The starting design was a 63-residue minibinder aimed at a bacterial antibiotic biosynthesis monooxygenase. Nothing was tested in a lab: the structures and the effect of every change are computer predictions.

Target sequence: MSVMVTITFPMASDEADRIVGENPHLLGAVRPLLEKHGGRFLFRLLGDGEFTDYDEYPSREAYAAFKAEAQPAIDAFEAALGVSSTDEVRDVVRLG

Starting binder: MSRIKVKLDDDGYILHVGKKGVVVENPDGEVVVFERDLEDLDDEELAEVLAERLREAKEAFSR

Structure prediction before any mutation:
């Protein structure tokens, strides 16, 4: 059963975009690992002083494997942003 | 352009509405994901889509 992962960054999305644009290797280190483990981006929602990315993975195990392999790249990403993200994992119920 | 999370009924369902889709979350924390481009809908069209997606998700959760 696939899972939806929400990842919330306590900062403005425009500020994060600026930092990523100045440091393109940050995304280049994470994206291939996300794709390797079957992850895909759905969309981003903006909140007051925060933003949340919505991703889907084929399973909880796939997401766990992604995190285990990608943790150093994620740590570097968050260090560059100056924040720590939080995540939540939810089961996806299929329509048919 | 992003959309906001919206709690649409008293049963504790939450809709997450983005430019590229809708996620319907039930009180148990399960979700149904609808991937569609919503960017060009006016408010009335969007309301109709959201109501239909909520209905479809409630049926899926009941199975």

The binder's fourth strand lay along the target's C-terminal stretch, with binder V31 making backbone hydrogen bonds to target D91 and V93. Around this pairing, binder V23 rested on target M4 and F43, binder V32 and F34 on target L95, and binder H16 hydrogen-bonded to target Y54. Salt bridges joined binder E25 to target R90 and binder E35 to target R40.

Each trial applied mutations to the parent sequence, meaning the best binder so far.

## Trial 1

Together, K20Q, V33I and R63Q were predicted to stabilize the complex, and all three were kept. On the fourth strand, V33 had touched only target V92, while the longer isoleucine also reached target M4 and L42. Binder E35 lost contact with target L42 and moved away from the like-charged target E56. Both loop glutamines made little or no contact, so fuller hydrophobic packing is a plausible, though unisolated, cause.

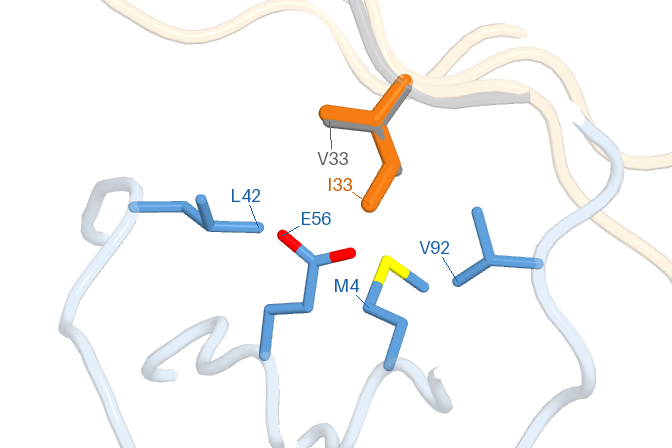
V33I beside target M4, L42, E56 and V92, with the old side chain gray, the new one orange and target residues blue. Only one of the repeated predictions is pictured each time, with dashes for its possible hydrogen bonds; some don't hold up in repeat predictions, and the text doesn't count them.

## Trial 2

The combination of V23A, E25G and V32T ranked far lower than the parent sequence. No reliable pose emerged. The original residues had covered target M4 and F43, paired with target R90, and packed against target V93 and L95, respectively, so trimming nonpolar surface and removing a charge may have weakened several anchors at once.

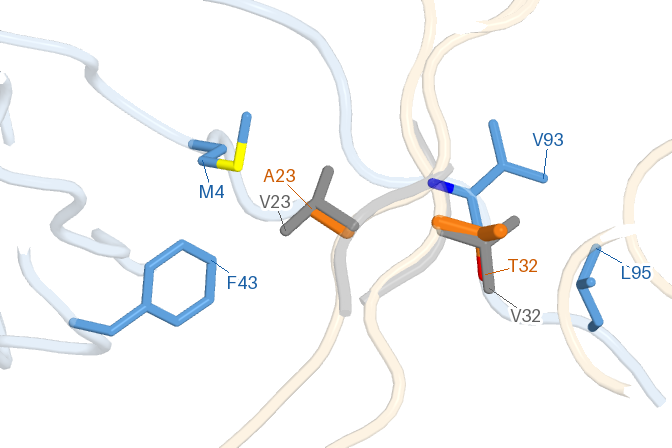
V32T and V23A with target M4, F43, V93 and L95.

## Trial 3

G12D with V23I was expected to enhance affinity, and the pair joined the parent sequence. Position 12 had no lasting target contact either way. On the third strand, I23 kept the valine's hold on target M4 and F43 and added Y54, suggesting room for one more carbon in this hydrophobic patch. Binder R3 also gained hydrogen bonds to target T52 and Y54, while binder S2 left target L46 and binder I33 left target M4.

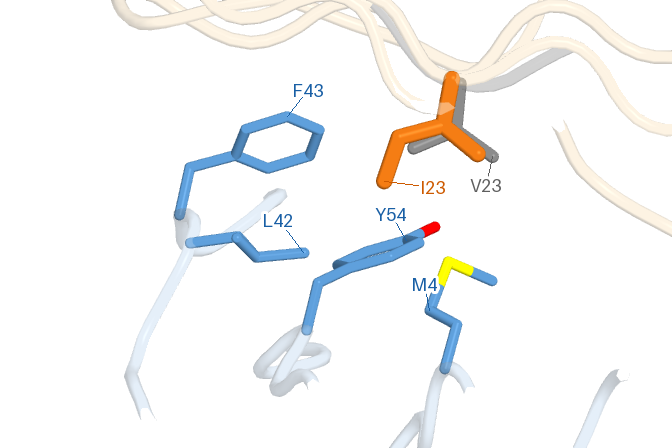
V23I among target M4, L42, F43 and Y54.

## Trial 4

S2A and R36M were predicted to be helpful and were carried forward. Position 2, on the first strand, only grazed target L45 before and after, and loop position 36 formed no steady contact. The contacts do not explain the gain.

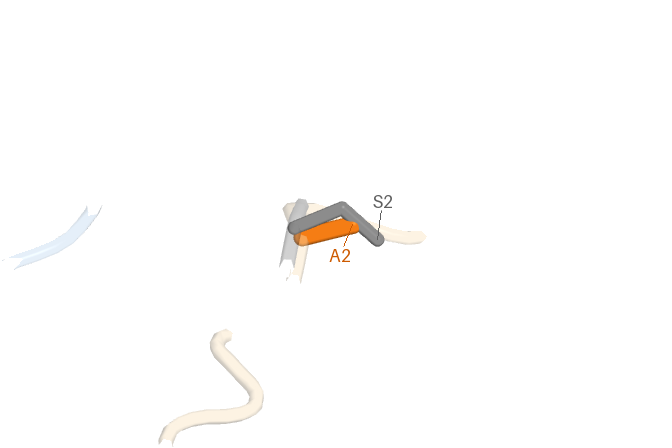
S2A, with no target residue near enough to be drawn.

## Trial 5

A variant with A2W, G21L and E56Q was predicted to destabilize the complex greatly. Binder positions 2 and 56 stayed marginal, but L21 settled against target L42 and F43, where glycine had only brushed F43. Meanwhile, binder I33 lost target L42 and E56, and binder R3 lost its bond to target T52 while gaining contact with L45. The added bulk may have displaced useful neighbors.

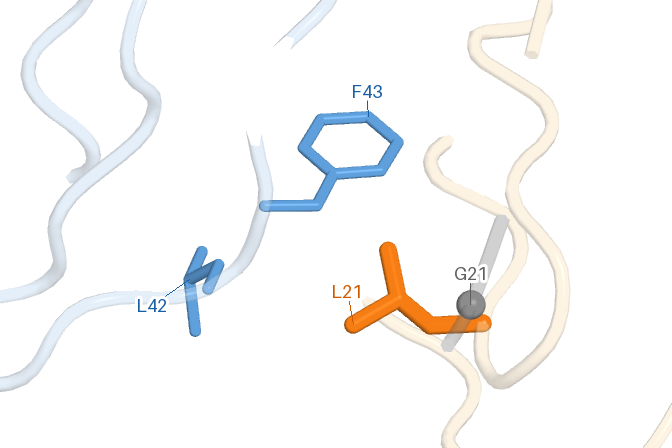
G21L next to target L42 and F43.

## Trial 6

V31A plus E56W was expected to reduce affinity sharply. Alanine preserved the backbone bonds and the contact with target M4, but no longer reached target R90 or V92. The tryptophan, on the binder's helix, packed on target L95, which glutamate had scarcely met. Strand pairing probably needs side-chain packing to support it.

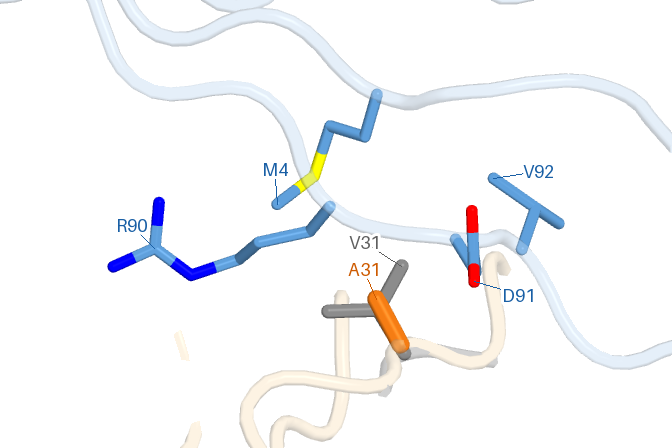
V31A with target M4, R90, D91 and V92.

## Trial 7

R3L, paired with E56W, ranked lower than the parent sequence. Leucine cannot form arginine's side-chain hydrogen bonds to target T52 and Y54, and it only skimmed target L45 and Y54. W56 again lay on target L95. With that mutation common to both trials, the milder drop here suggests R3L cost less than V31A.

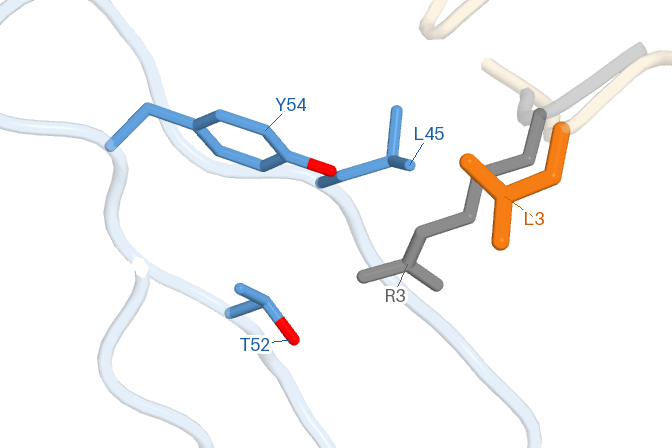
R3L near target L45, T52 and Y54.

## Trial 8

R3I, G21F and V31Y together were predicted to be very harmful. The binder had no dependable pose, so the new contacts are unknown. Isoleucine removed the hydrogen-bonding group at position 3, and large rings at positions 21 and 31 may have crowded the surfaces around target F43 and V92.

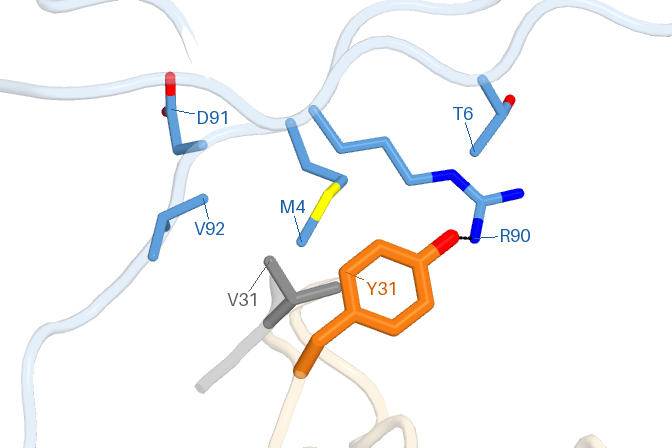
V31Y with target M4, T6, R90, D91 and V92.

## Trial 9

With V17A and E35A, the binder ranked far lower. Position 17, on the second strand, remained at the fringe of target L45. Alanine at position 35 gave up the salt bridge to target R40, and binder R3 lost both its hydrogen bonds. Losing polar anchors at two sites could account for the decline.

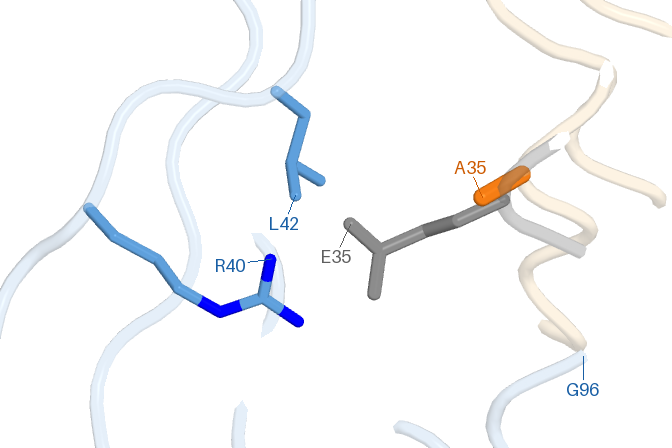
E35A with target R40, L42 and G96.

## Trial 10

M1F and V17M were predicted to destabilize the complex substantially. Both binder positions made only glancing contact with target L45, before and after, so the interface offers no clear explanation.

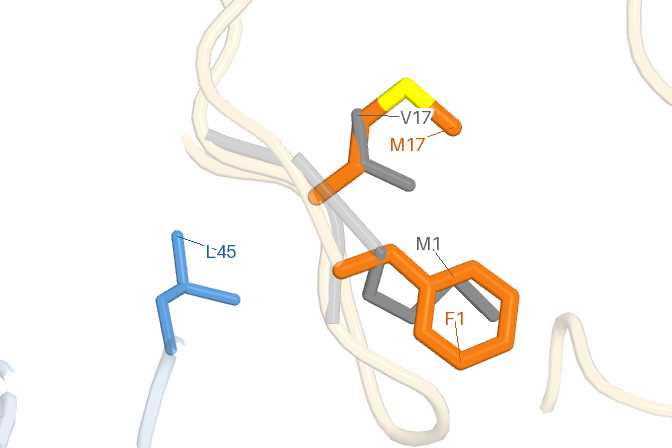
M1F and V17M beside target L45.

## Trial 11

The set R3V, V32F and A60G was expected to reduce affinity greatly. Valine lost the hydrogen bonds to target T52 and Y54. F32 added target R94 to its contacts with V93 and L95, but binder F34 came off L95, as did helix position 60 once it was glycine. The larger ring may have disturbed the shared packing around that leucine, and glycine also tends to weaken helices.

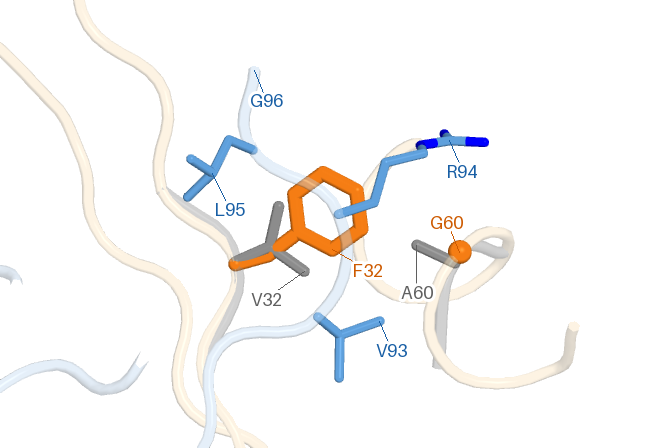
V32F and A60G along target V93, R94, L95 and G96.

## Trial 12

Combining M1I, I23W and E35Q was predicted to be highly harmful. No convincing pose was found. Binder M1 had been peripheral, but tryptophan may be too large for the space I23 filled against target M4, F43 and Y54, and glutamine lacks the charge that paired with target R40.

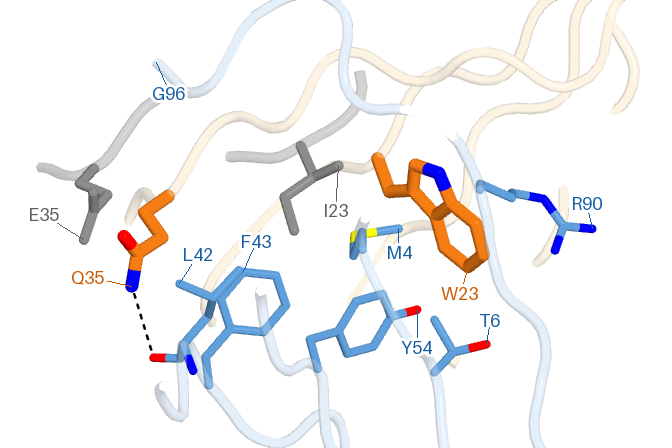
I23W and E35Q with target residues including M4, F43 and Y54.

## Trial 13

H16M with I23Q ranked far below the parent sequence. This variant also lacked a trustworthy pose. Methionine removed the histidine ring that had packed on and hydrogen-bonded to target Y54, while glutamine put a polar amide at the neighboring hydrophobic patch. Either could have undermined binding there.

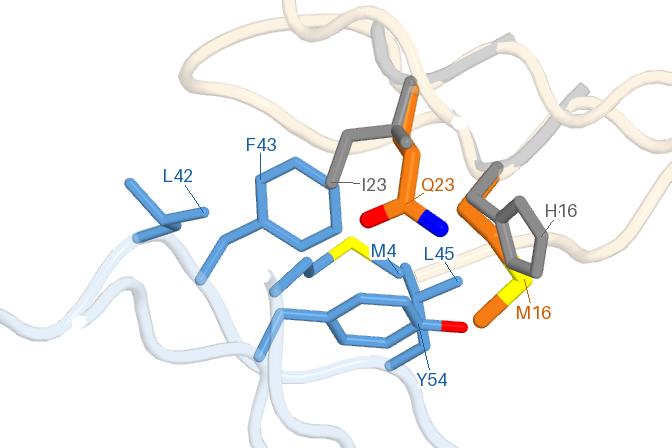
I23Q and H16M, laid onto the earlier design's pose, with target M4, F43 and Y54.

## Trial 14

E25Y and V32M were predicted to destabilize the complex severely. Tyrosine packed on target M4 and R90 but gave up the salt bridge, and methionine added contact with target R94. Binder G29 gained a backbone hydrogen bond to target R90, yet binder E30 approached the like-charged target D91, binder R3 lost both hydrogen bonds, and binder I33 left target E56. The extra packing apparently could not offset these changes.

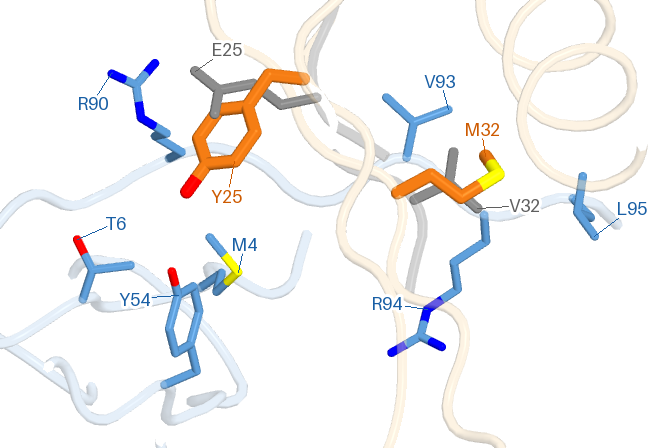
V32M and E25Y with target residues including M4, R90, V93, R94 and L95.

## Trial 15

For A2V with Q20E, a large reduction in affinity was expected. Position 2 still barely reached target L45. Glutamate at loop position 20 packed on target F43, where glutamine had only skirted L42 and F43. Pressing a charge against a nonpolar ring may be costly, though the contacts leave the size of the drop unexplained.

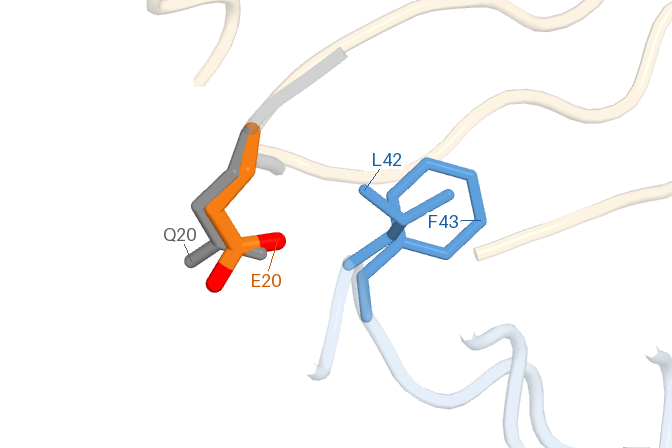
Q20E by target L42 and F43.

## Trial 16

M1L, A60I and Q63E were predicted to be harmful as a group. Position 1 stayed peripheral, and position 63 lost a faint contact with target G96. Isoleucine at position 60 touched target V93 as well as L95, but binder I33 lost target L42. Extra bulk on the helix may have shifted the fit.

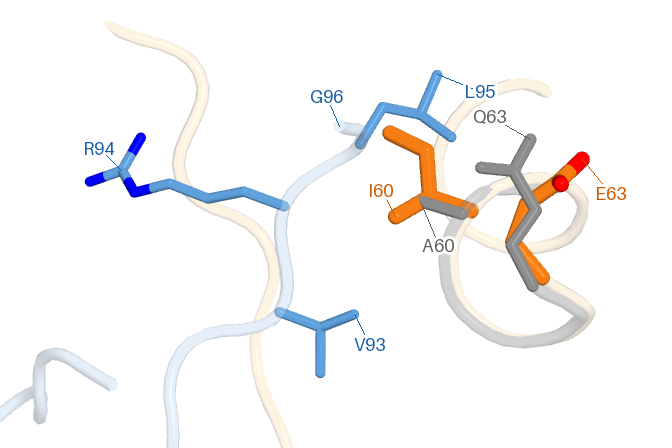
A60I and Q63E near target V93, R94, L95 and G96.

## Trial 17

The I23A and F34N variant ranked lower. Alanine held only target M4, losing F43 and Y54, and asparagine hardly touched target L95, which phenylalanine had covered. Binder R3 picked up target L45, and binder I33 traded target E56 for M4. Thinner coverage of two hydrophobic patches is the likely cost.

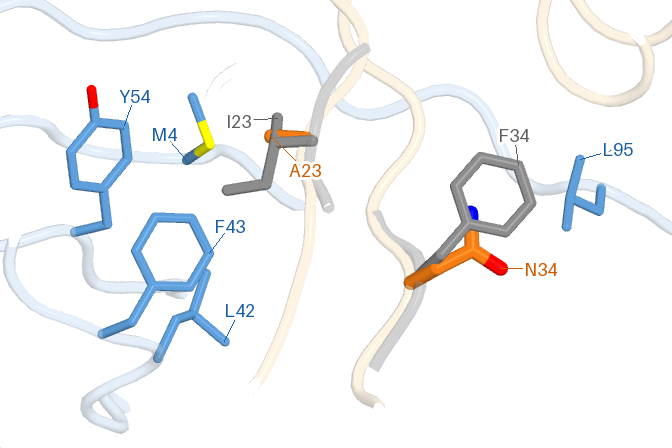
I23A and F34N with target M4, F43, Y54 and L95.

## Trial 18

E30L, F61Y and Q63E were expected to reduce affinity drastically. No pose could be assigned with confidence. Binder E30 and F61 had both rested on target V93, so altering them together may have upset that fit, while the added charge at position 63 could have been unwelcome near the target's C-terminus.

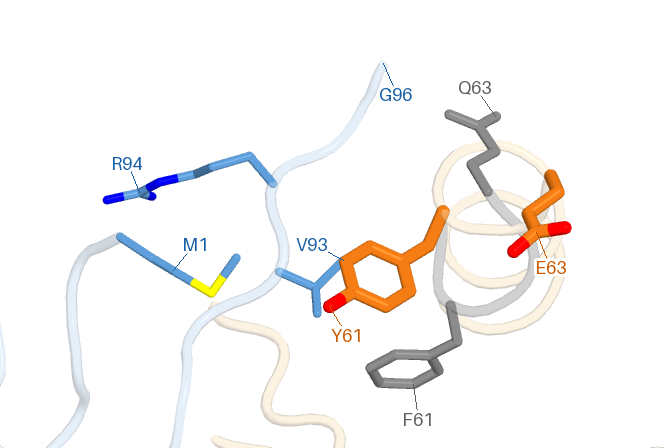
F61Y and Q63E, laid onto the earlier design's pose, with target V93, R94 and G96.

## Trial 19

R3S, H16D and E25D ranked much lower than the parent sequence. D16 kept a hydrogen bond and packing with target Y54 and added contact with L45. Serine, however, lost both of arginine's hydrogen bonds, and D25 lost the salt bridge to target R90 despite keeping its charge. Side-chain reach seems to matter at positions 3 and 25.

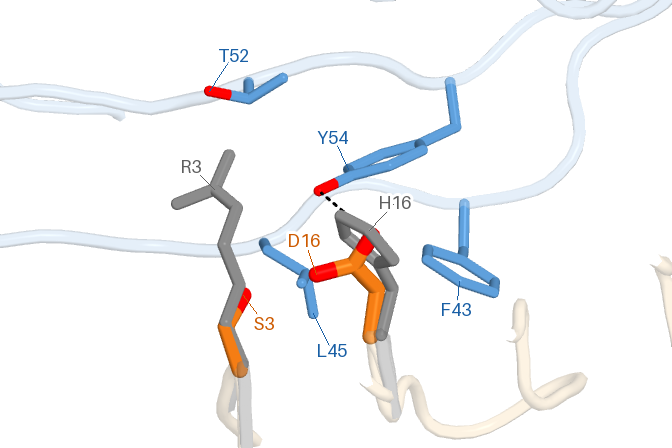
H16D and R3S with target F43, L45, T52 and Y54.

## What the target wants

The best design came from trial 4 and carried S2A, G12D, K20Q, V23I, V33I, R36M and R63Q. It ranked far higher than the start, with a confidently predicted interface.

Final binder: MARIKVKLDDDDYILHVGKQGVIVENPDGEVVIFEMDLEDLDDEELAEVLAERLREAKEAFSQ

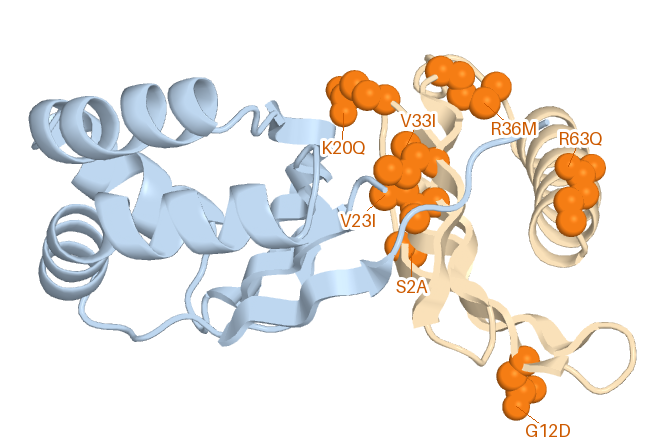
The final complex, with the target pale blue, the binder pale orange and side chains that differ from the start as orange spheres.

Because mutations always came in groups, preferences at single positions are inferences. The predictions favor a binder strand paired with target D91 and V93, supported by medium-sized, branched hydrophobic side chains. In the binder, that means valine at 31 against target M4, R90 and V92, valine at 32 against V93 and L95, isoleucine at 33 against L42 and V92, and isoleucine at 23 against M4, F43 and Y54. Binder F34 and a small A60 complete the cover over target L95, while binder E30 and F61 meet target V93.

Around this core, the predictions favor polar side chains with enough reach: binder R3 for target T52 and Y54, binder E25 for target R90, and binder E35 for target R40. Binder H16 adds a further hydrogen bond to target Y54.

They disfavor shortening or neutralizing the charged anchors, making the hydrophobic core smaller or more polar, and placing bulky residues at binder positions 21, 23, 31 or 32. New contacts often came at the expense of existing ones, so the designs to favor fill small gaps while leaving the strand pairing and polar anchors in place.